# Substitutions in a nanobody against a tail assembly chaperone

Target, tail assembly chaperone (possibly a single domain): MFDVTTLSKRYFGLRLTVEADDGKRDIDLEIEPPKLKTMKRLMALSKSGEDENQIDMLTDAMQKLLSKNKSGYKVPRELIEELNFDELQAILEAFLSWIAEVQNQKN

Starting nanobody, numbered sequentially: QVQLVESGGGLVQAGDSLRLSCAASGRTSGIIVMGWFRQAPGKERERVASILKGDVYTDYADSVKGRFTISRDNAKRTLYLQMNTLKPEDTAVYYCAARRLISAAYWGQGTQVTVSS

In silico complex, binder last:
């Protein structure tokens, strides 16, 4: 019997540095492997062709993605909005690369 | 600053197969999604298939699901569309597209596919 709960429990490690009133603060996240719903949401970003709400869609998608983490930390929308586009791009690229690595590993 | 060039289109009969290619050049770093779109005369451009970076997820329009397959050769920086069991309604100009996270999509110039009955 195959038990889906025995699948790999690897996490994508991510550190976010945010500016707070009392200085910089690091938030360490261990992002869960994505569900099919998560992959569909990321693909929806690519369907926007002429979607005028691309920034809102990106912010929502990133917030939901990062909020699925081991510690249960719900990432505030404001934290996503403080990242610049290069940072958001780098996070998504790293996450997709990590998924590809996990998929290439057996068991 | 990204150039996309499609090839492989042509005139075929219903039931035939074709494979389209899209060669990418220039600054391709940062592209997170690529896809194929098509536009028939008098119709709006429609998405046919999309693929996320790393080939971790693909999505298809319902009208082509099961018949078309999108894939990539990362080493050759080439996107493919394998089109099987072609139908006359698949007749269109097919466009390759690539997109970074926030920027507008880059488009190729298109390749004509004509399917006769």
């Amino acid at each position: 019997m195959f038990d889906v709960t025995t699948l790999s429990k690897r996490y994508f490690g991510l550190r976010l540095t945010v500016e707070a009133d009392d200085g910089k603060r690091d938030i360490d996240l261990e992002i869960e492997p994505p569900k099919l719903k998560t992959m569909k949401r990321l693909m929806a970003l690519s369907k926007s062709g002429e979607d005028e709400n691309q920034i809102d869609m990106l912010t929502d998608a990133m917030q939901k993605l990062l909020s699925k983490n081991k510690s249960g930390y719900k990432v505030p929308r404001e934290l996503i909005e403080e990242l610049n586009f290069d940072e958001l791009q780098a996070i998504l690229e790293a996450f997709l690369s990590w998924i590809a690595e996990v998929q290439n590993q057996k068991n | 600053q990204v150039q996309l060039v499609e090839s492989g289109g042509g005139l075929v009969q219903a039931g035939d197969s074709l494979r389209l290619s899209c060669a990418a050049s220039g600054r391709t770093s940062g592209i997170i999604v690529m896809g194929w779109f098509r536009q028939a005369p008098g119709k709006e451009r429609e998405r046919v298939a999309s693929i996320l970076k790393g080939d971790v997820y693909t999505d298809y329009a319902d009208s082509v699901k099961g018949r078309f397959t999108i894939s990539r050769d990362n080493a050759k920086r080439t996107l493919y569309l394998q089109m099987n069991t072609l139908k006359p309604e698949d007749t269109a100009v097919y466009y390759c597209a690539a997109r970074r996270l926030i920027s507008a999509a880059y488009w190729g110039q298109g390749t004509q596919v004509t399917v006769s009955s």

All structures and outcomes here were computed, not measured in experiments.

## Trial 1: G54E and Y57F

Predicted binding verdict, G54E with Y57F in the binder's CDR2: improved. G54 had only grazed target A100, whereas E54 lay against target L96 and S97 and hydrogen-bonded to S97. F57 kept the tyrosine's contacts with target L36, M39, K40 and M43, suggesting that the hydroxyl was dispensable. Neither substitution could be credited alone. The variant became the parent, the design on which subsequent trials built.

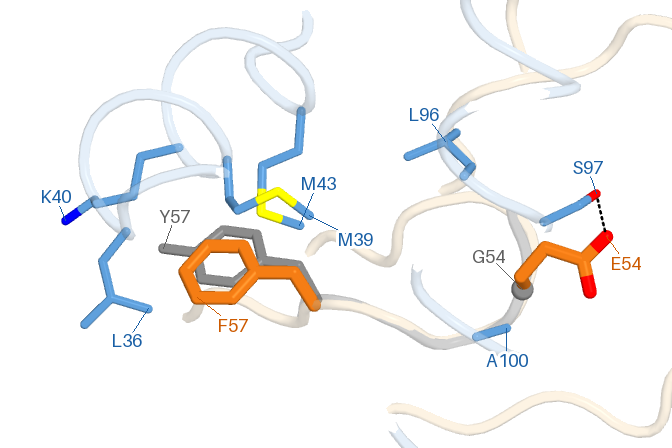
G54E and Y57F near target M39, M43 and S97, with old side chains gray, new ones orange and target residues blue. Throughout, dashed lines are the polar contacts of just the one model drawn; a bond that most other predictions lack is treated as absent in the text.

## Trial 2: I32L and I102L

So, the I32L/I102L variant versus the parent: they were predicted to bind about equally. In CDR1, L32 retained target L92 and E93 but lost Q89. In CDR3, L102 added target L58 to I55 and F85. Both swaps preserved size and hydrophobicity, and neither was kept.

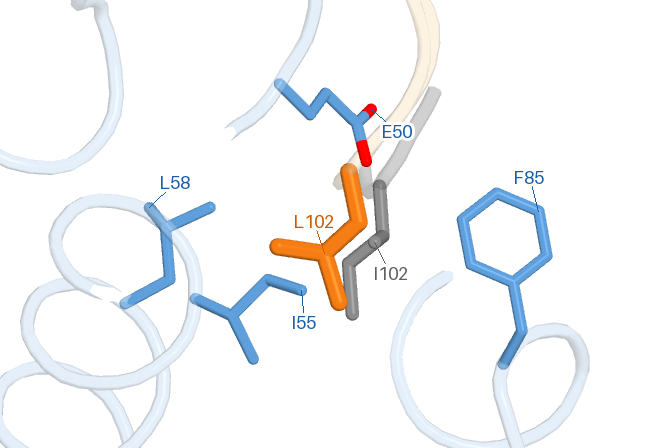
I102L beside target I55, L58 and F85.

## Trial 3: I32L

Binding-wise, the I32L variant was essentially unchanged in the prediction. Leucine kept target Q89 and L92 but left E93, and binder D59 lost a salt bridge to target K40. The site appeared to accept either isomer, and the parent stayed.

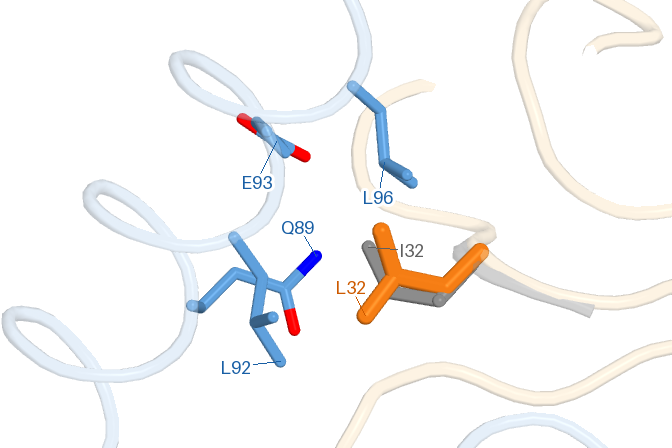
I32L with target Q89, L92 and E93.

## Trial 4: I31Y and V56R

Through I31Y and V56R the binder was modified, and its predicted affinity fell sharply. Binder I31 had only brushed target Q89, while V56 had rested on target I99 and A100. The variant had no reliable pose and was dropped. Arginine may have suited that nonpolar patch poorly, but the tyrosine could also have been responsible.

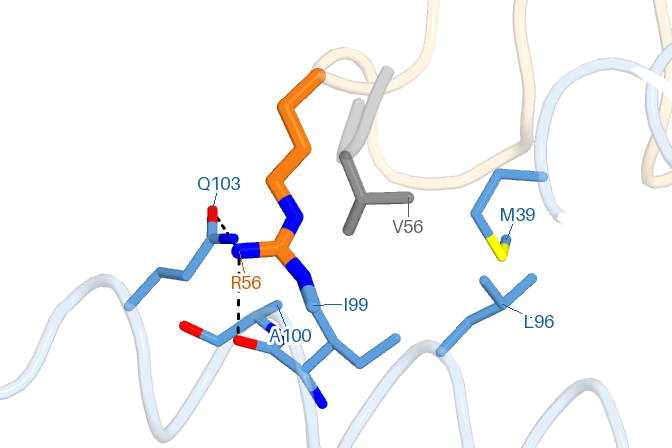
V56R near target I99 and A100.

## Trial 5: I32V and S50R

Computed binding verdict, I32V with S50R: much worsened. No convincing complex emerged, and the pair was discarded. Valine shortened the side chain lying against target Q89, L92 and E93. Arginine put bulk and charge where CDR2's small S50 had skimmed target M43 and L45. Either could have disrupted the fit.

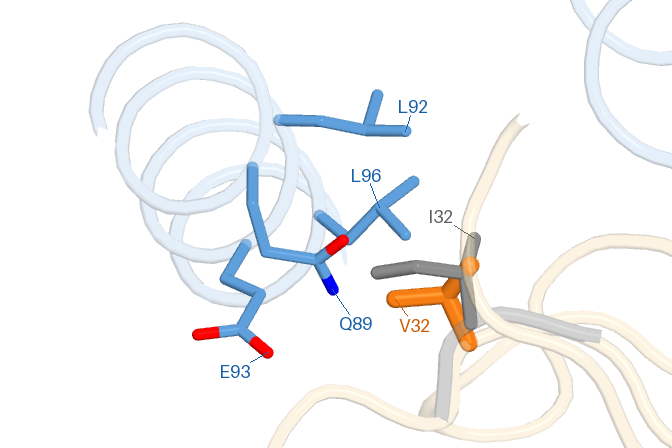
I32V overlaid on the parent's pose, near target Q89, L92 and E93.

## Trial 6: I31R and I102M

So, the I31R/I102M variant versus the parent: the variant was predicted to bind far more weakly. Binder I31 had been peripheral, near target Q89, while I102 had touched target I55 and F85. Without a dependable pose, this trial could not separate the two effects, and the parent stood.

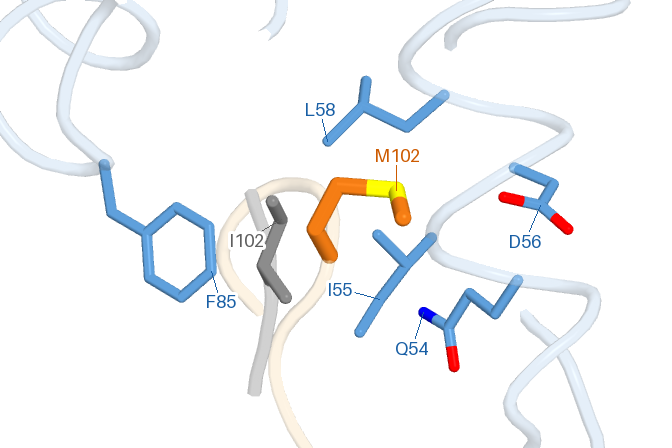
I102M superimposed on the parent's pose, near target I55, L58 and F85.

## Trial 7: K53R

Binding-wise, the K53R variant was predicted to be impaired. In CDR2, K53 had leaned on target E93, and R53 formed a salt bridge with it. However, binder E54 lost its hydrogen bond to target S97, and F57 lost contact with target K40. The larger charged group may have unsettled the loop, so lysine stayed.

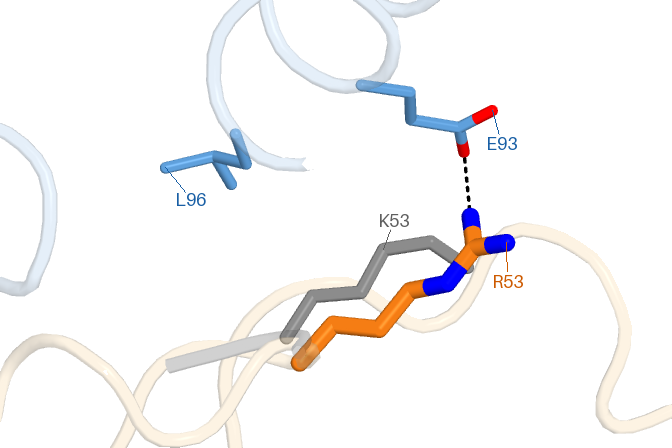
K53R beside target E93 and L96.

## Trial 8: F57D

With F57D the binder was modified, and its modelled affinity dropped steeply. The ring had covered target L36, M39, K40 and M43, and without it the binder could not be placed reliably. A short, charged aspartate probably could not replace that largely hydrophobic contact, even with a lysine nearby. F57 remained.

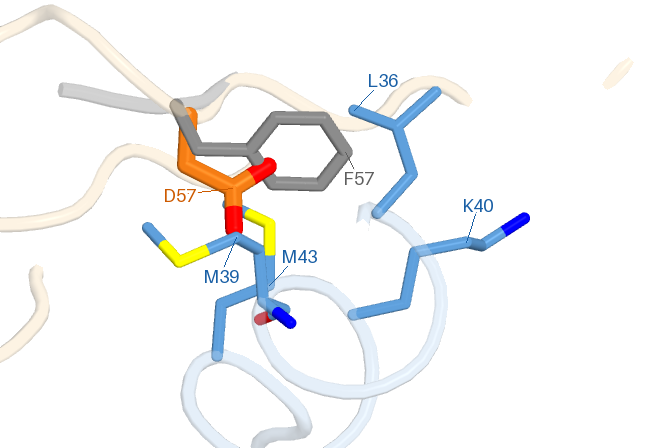
F57D laid over the parent's pose, with target L36, M39, K40 and M43.

## Trial 9: I102M

Predicted binding verdict, I102M alone: improved. Methionine kept target F85 and exchanged I55 for L58, while binder K53 gained a salt bridge to target E93. A flexible, unbranched chain may have fitted this hydrophobic patch better. The result also pointed to I31R as the likely problem in trial 6. This variant became the parent.

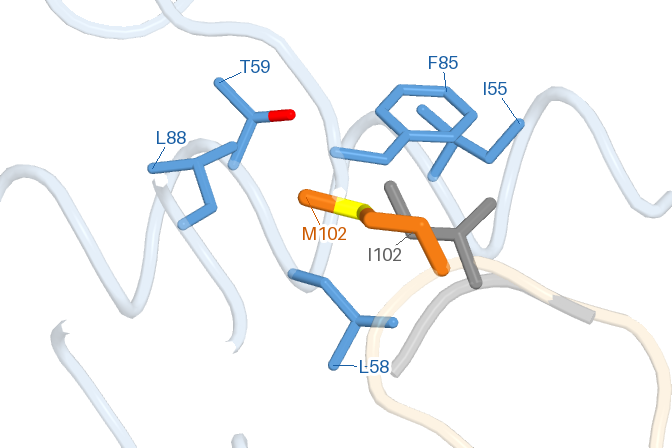
I102M among target I55, L58 and F85.

## Trial 10: V33F

So, the V33F variant versus the parent: the variant was predicted to bind more tightly. In CDR1, valine had touched target M43 and L45, whereas phenylalanine met L45 and S46. Binder S50 and V56 picked up target M43 and M39, respectively, and binder R99 moved its backbone hydrogen bonding from target L42 and A44 to L45. The ring plausibly filled more space along this helix, and it was carried forward.

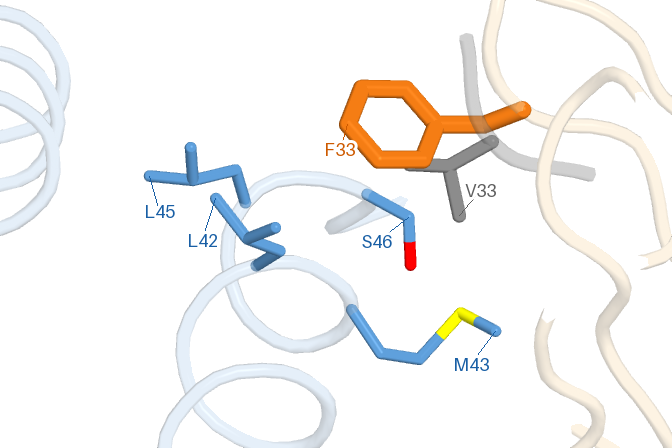
V33F beside target M43, L45 and S46.

## Trial 11: V56T and R99G

Binding-wise, the V56T/R99G variant was severely impaired in the prediction. Threonine introduced a hydroxyl where valine had met target M39, I99 and A100. Glycine removed the CDR3 side chain that had hydrogen-bonded to the backbone of target L45. No trustworthy pose remained to distinguish these effects, and both were rejected.

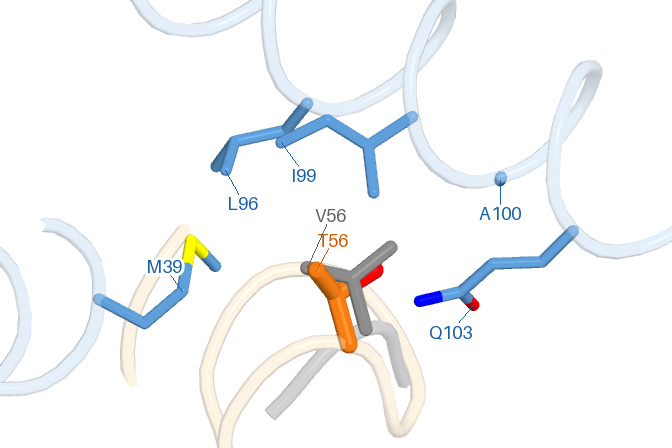
V56T overlaid on the parent's pose, near target M39, I99 and A100.

## Trial 12: S50G and L52M

Through S50G and L52M the binder's CDR2 was modified, and its predicted affinity rose. G50 largely gave up serine's contact with target M43, while M52 extended leucine's reach from M43 to M39 and L42. Binder F33 gained target L42 and M43, and framework R47 also reached M43, although some contacts elsewhere lapsed. Glycine may have made room for closer packing, but neither substitution was tested alone. Both entered the parent.

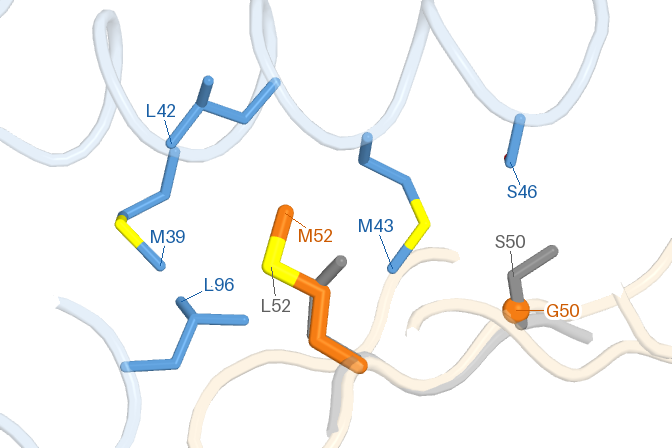
S50G and L52M near target M39, L42 and M43.

## Trial 13: G30S and F33H

Computed binding verdict, G30S with F33H in CDR1: greatly worsened. S30 preserved glycine's backbone hydrogen bond to target Q89. H33, however, held only target S46, losing L42, M43 and L45, and binder R47 lost its contacts with target M43 and S46. The more polar ring was the likelier cause, though it was not isolated. The parent was retained.

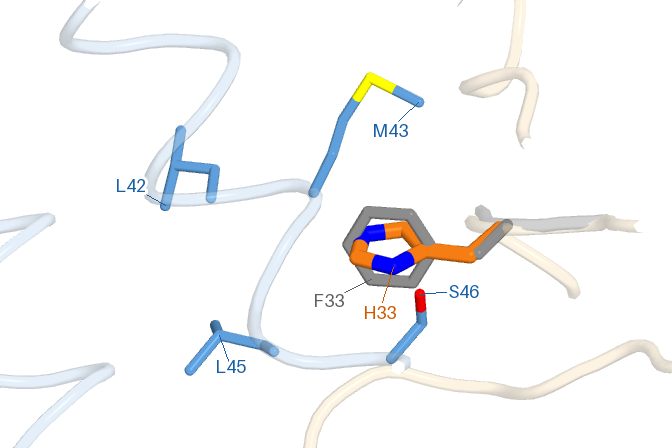
F33H with target L42, M43, L45 and S46.

## Trial 14: I32L and A104P

So, the I32L/A104P variant versus the parent: their predicted binding was about the same. L32 matched isoleucine's contacts with target Q89, L92 and E93. In CDR3, A104 had scarcely reached target E50, and proline found no consistent partner, so little seemed at stake there. Neither was adopted.

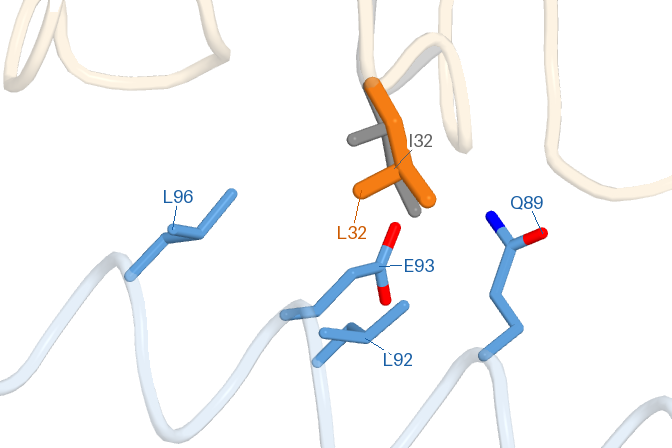
I32L near target Q89, L92 and E93.

## Trial 15: E54G and R99K

Binding-wise, the E54G/R99K variant was predicted to be roughly unchanged. G54 surrendered the hydrogen bond to target S97 and only grazed A100. K99 still lay against target S46 but lacked arginine's hydrogen bond to the backbone of S48. Neither bond therefore seemed essential in this parent, which stayed in place.

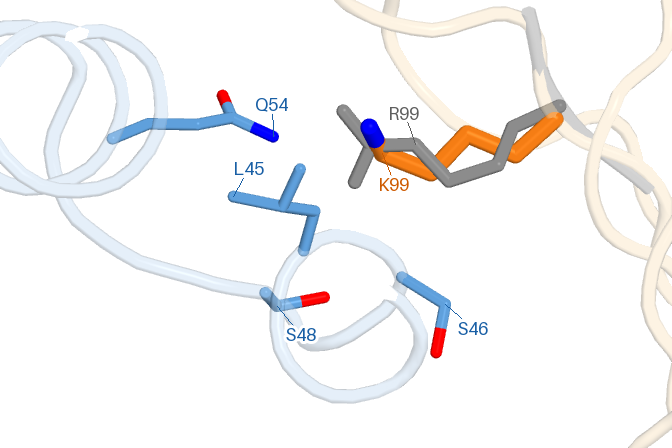
R99K beside target S46 and S48.

## Trial 16: I32L

With I32L alone the binder was modified, and its expected affinity held steady. Leucine reproduced the contacts with target Q89, L92 and E93, again suggesting that the isomers were interchangeable here. I32 was kept.

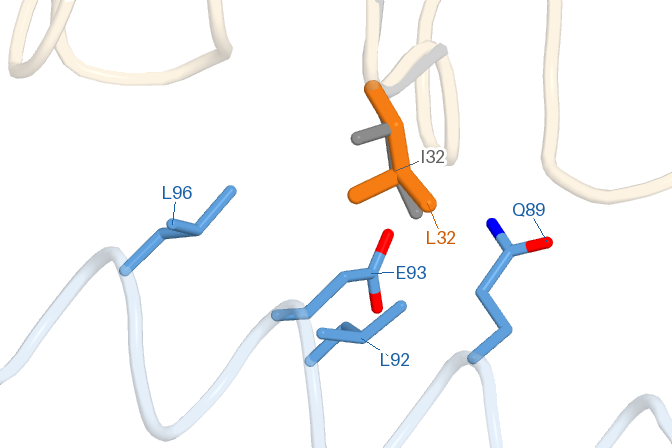
I32L alongside target Q89, L92, E93 and L96.

## Trial 17: I32G

Predicted binding verdict, I32G in the binder: drastically worsened. Glycine removed the side chain covering target Q89, L92 and E93, and no credible pose was found. The tolerance for leucine thus seemed to reflect a need for hydrophobic bulk, although added loop flexibility may also have mattered. The parent stood.

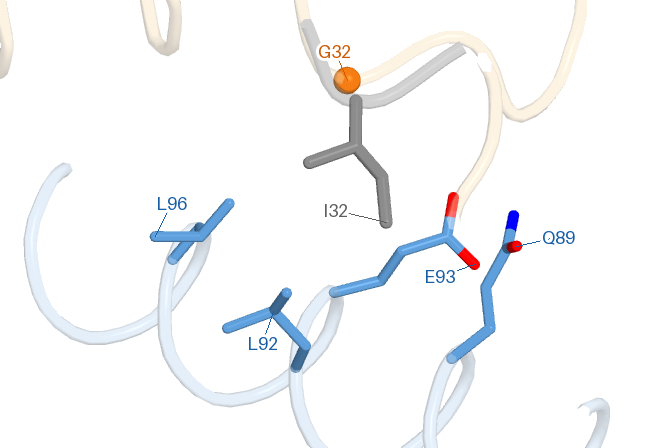
I32G superimposed on the parent's pose, near target Q89, L92 and E93.

## The resulting design

The best design came from trial 12 and carried V33F, S50G, L52M, G54E, Y57F and I102M. It was predicted to bind far better than the starting nanobody, with moderate confidence in the modelled interface.

Final sequence: QVQLVESGGGLVQAGDSLRLSCAASGRTSGIIFMGWFRQAPGKERERVAGIMKEDVFTDYADSVKGRFTISRDNAKRTLYLQMNTLKPEDTAVYYCAARRLMSAAYWGQGTQVTVSS

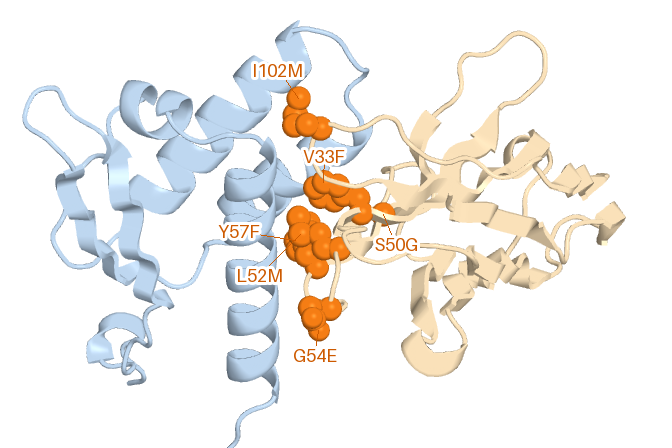
The final complex, with the target pale blue, the binder pale orange and side chains that differ from the start as orange spheres.

## What this target wants from a binder

The predictions favored hydrophobic coverage of the target's helices. Binder F33, M52 and an aromatic ring at 57 shared the stretch from target M39 to S46, with a small residue at binder position 50. Isoleucine or leucine at binder position 32 covered target Q89, L92 and E93. Methionine was preferred at 102, against target I55, L58 and F85. Binder V56 met target I99 and A100, while L101, never varied, met target L58, L88, Q89 and L92.

Polar contacts accompanied this packing. The binder's backbone at 30 and 101 hydrogen-bonded to target Q89, and lysine was favored over arginine at 53, opposite target E93. The hydrogen bonds from binder E54 and R99 appeared more negotiable.

The clearest changes to avoid in the binder were glycine at 32, aspartate at 57 and, by inference, arginine at 31. The predictions also disfavored I31Y/V56R, I32V/S50R, V56T/R99G and G30S/F33H, but only as pairs. Each of those pairs put a polar or charged side chain near a hydrophobic part of the target, a plausible shared liability.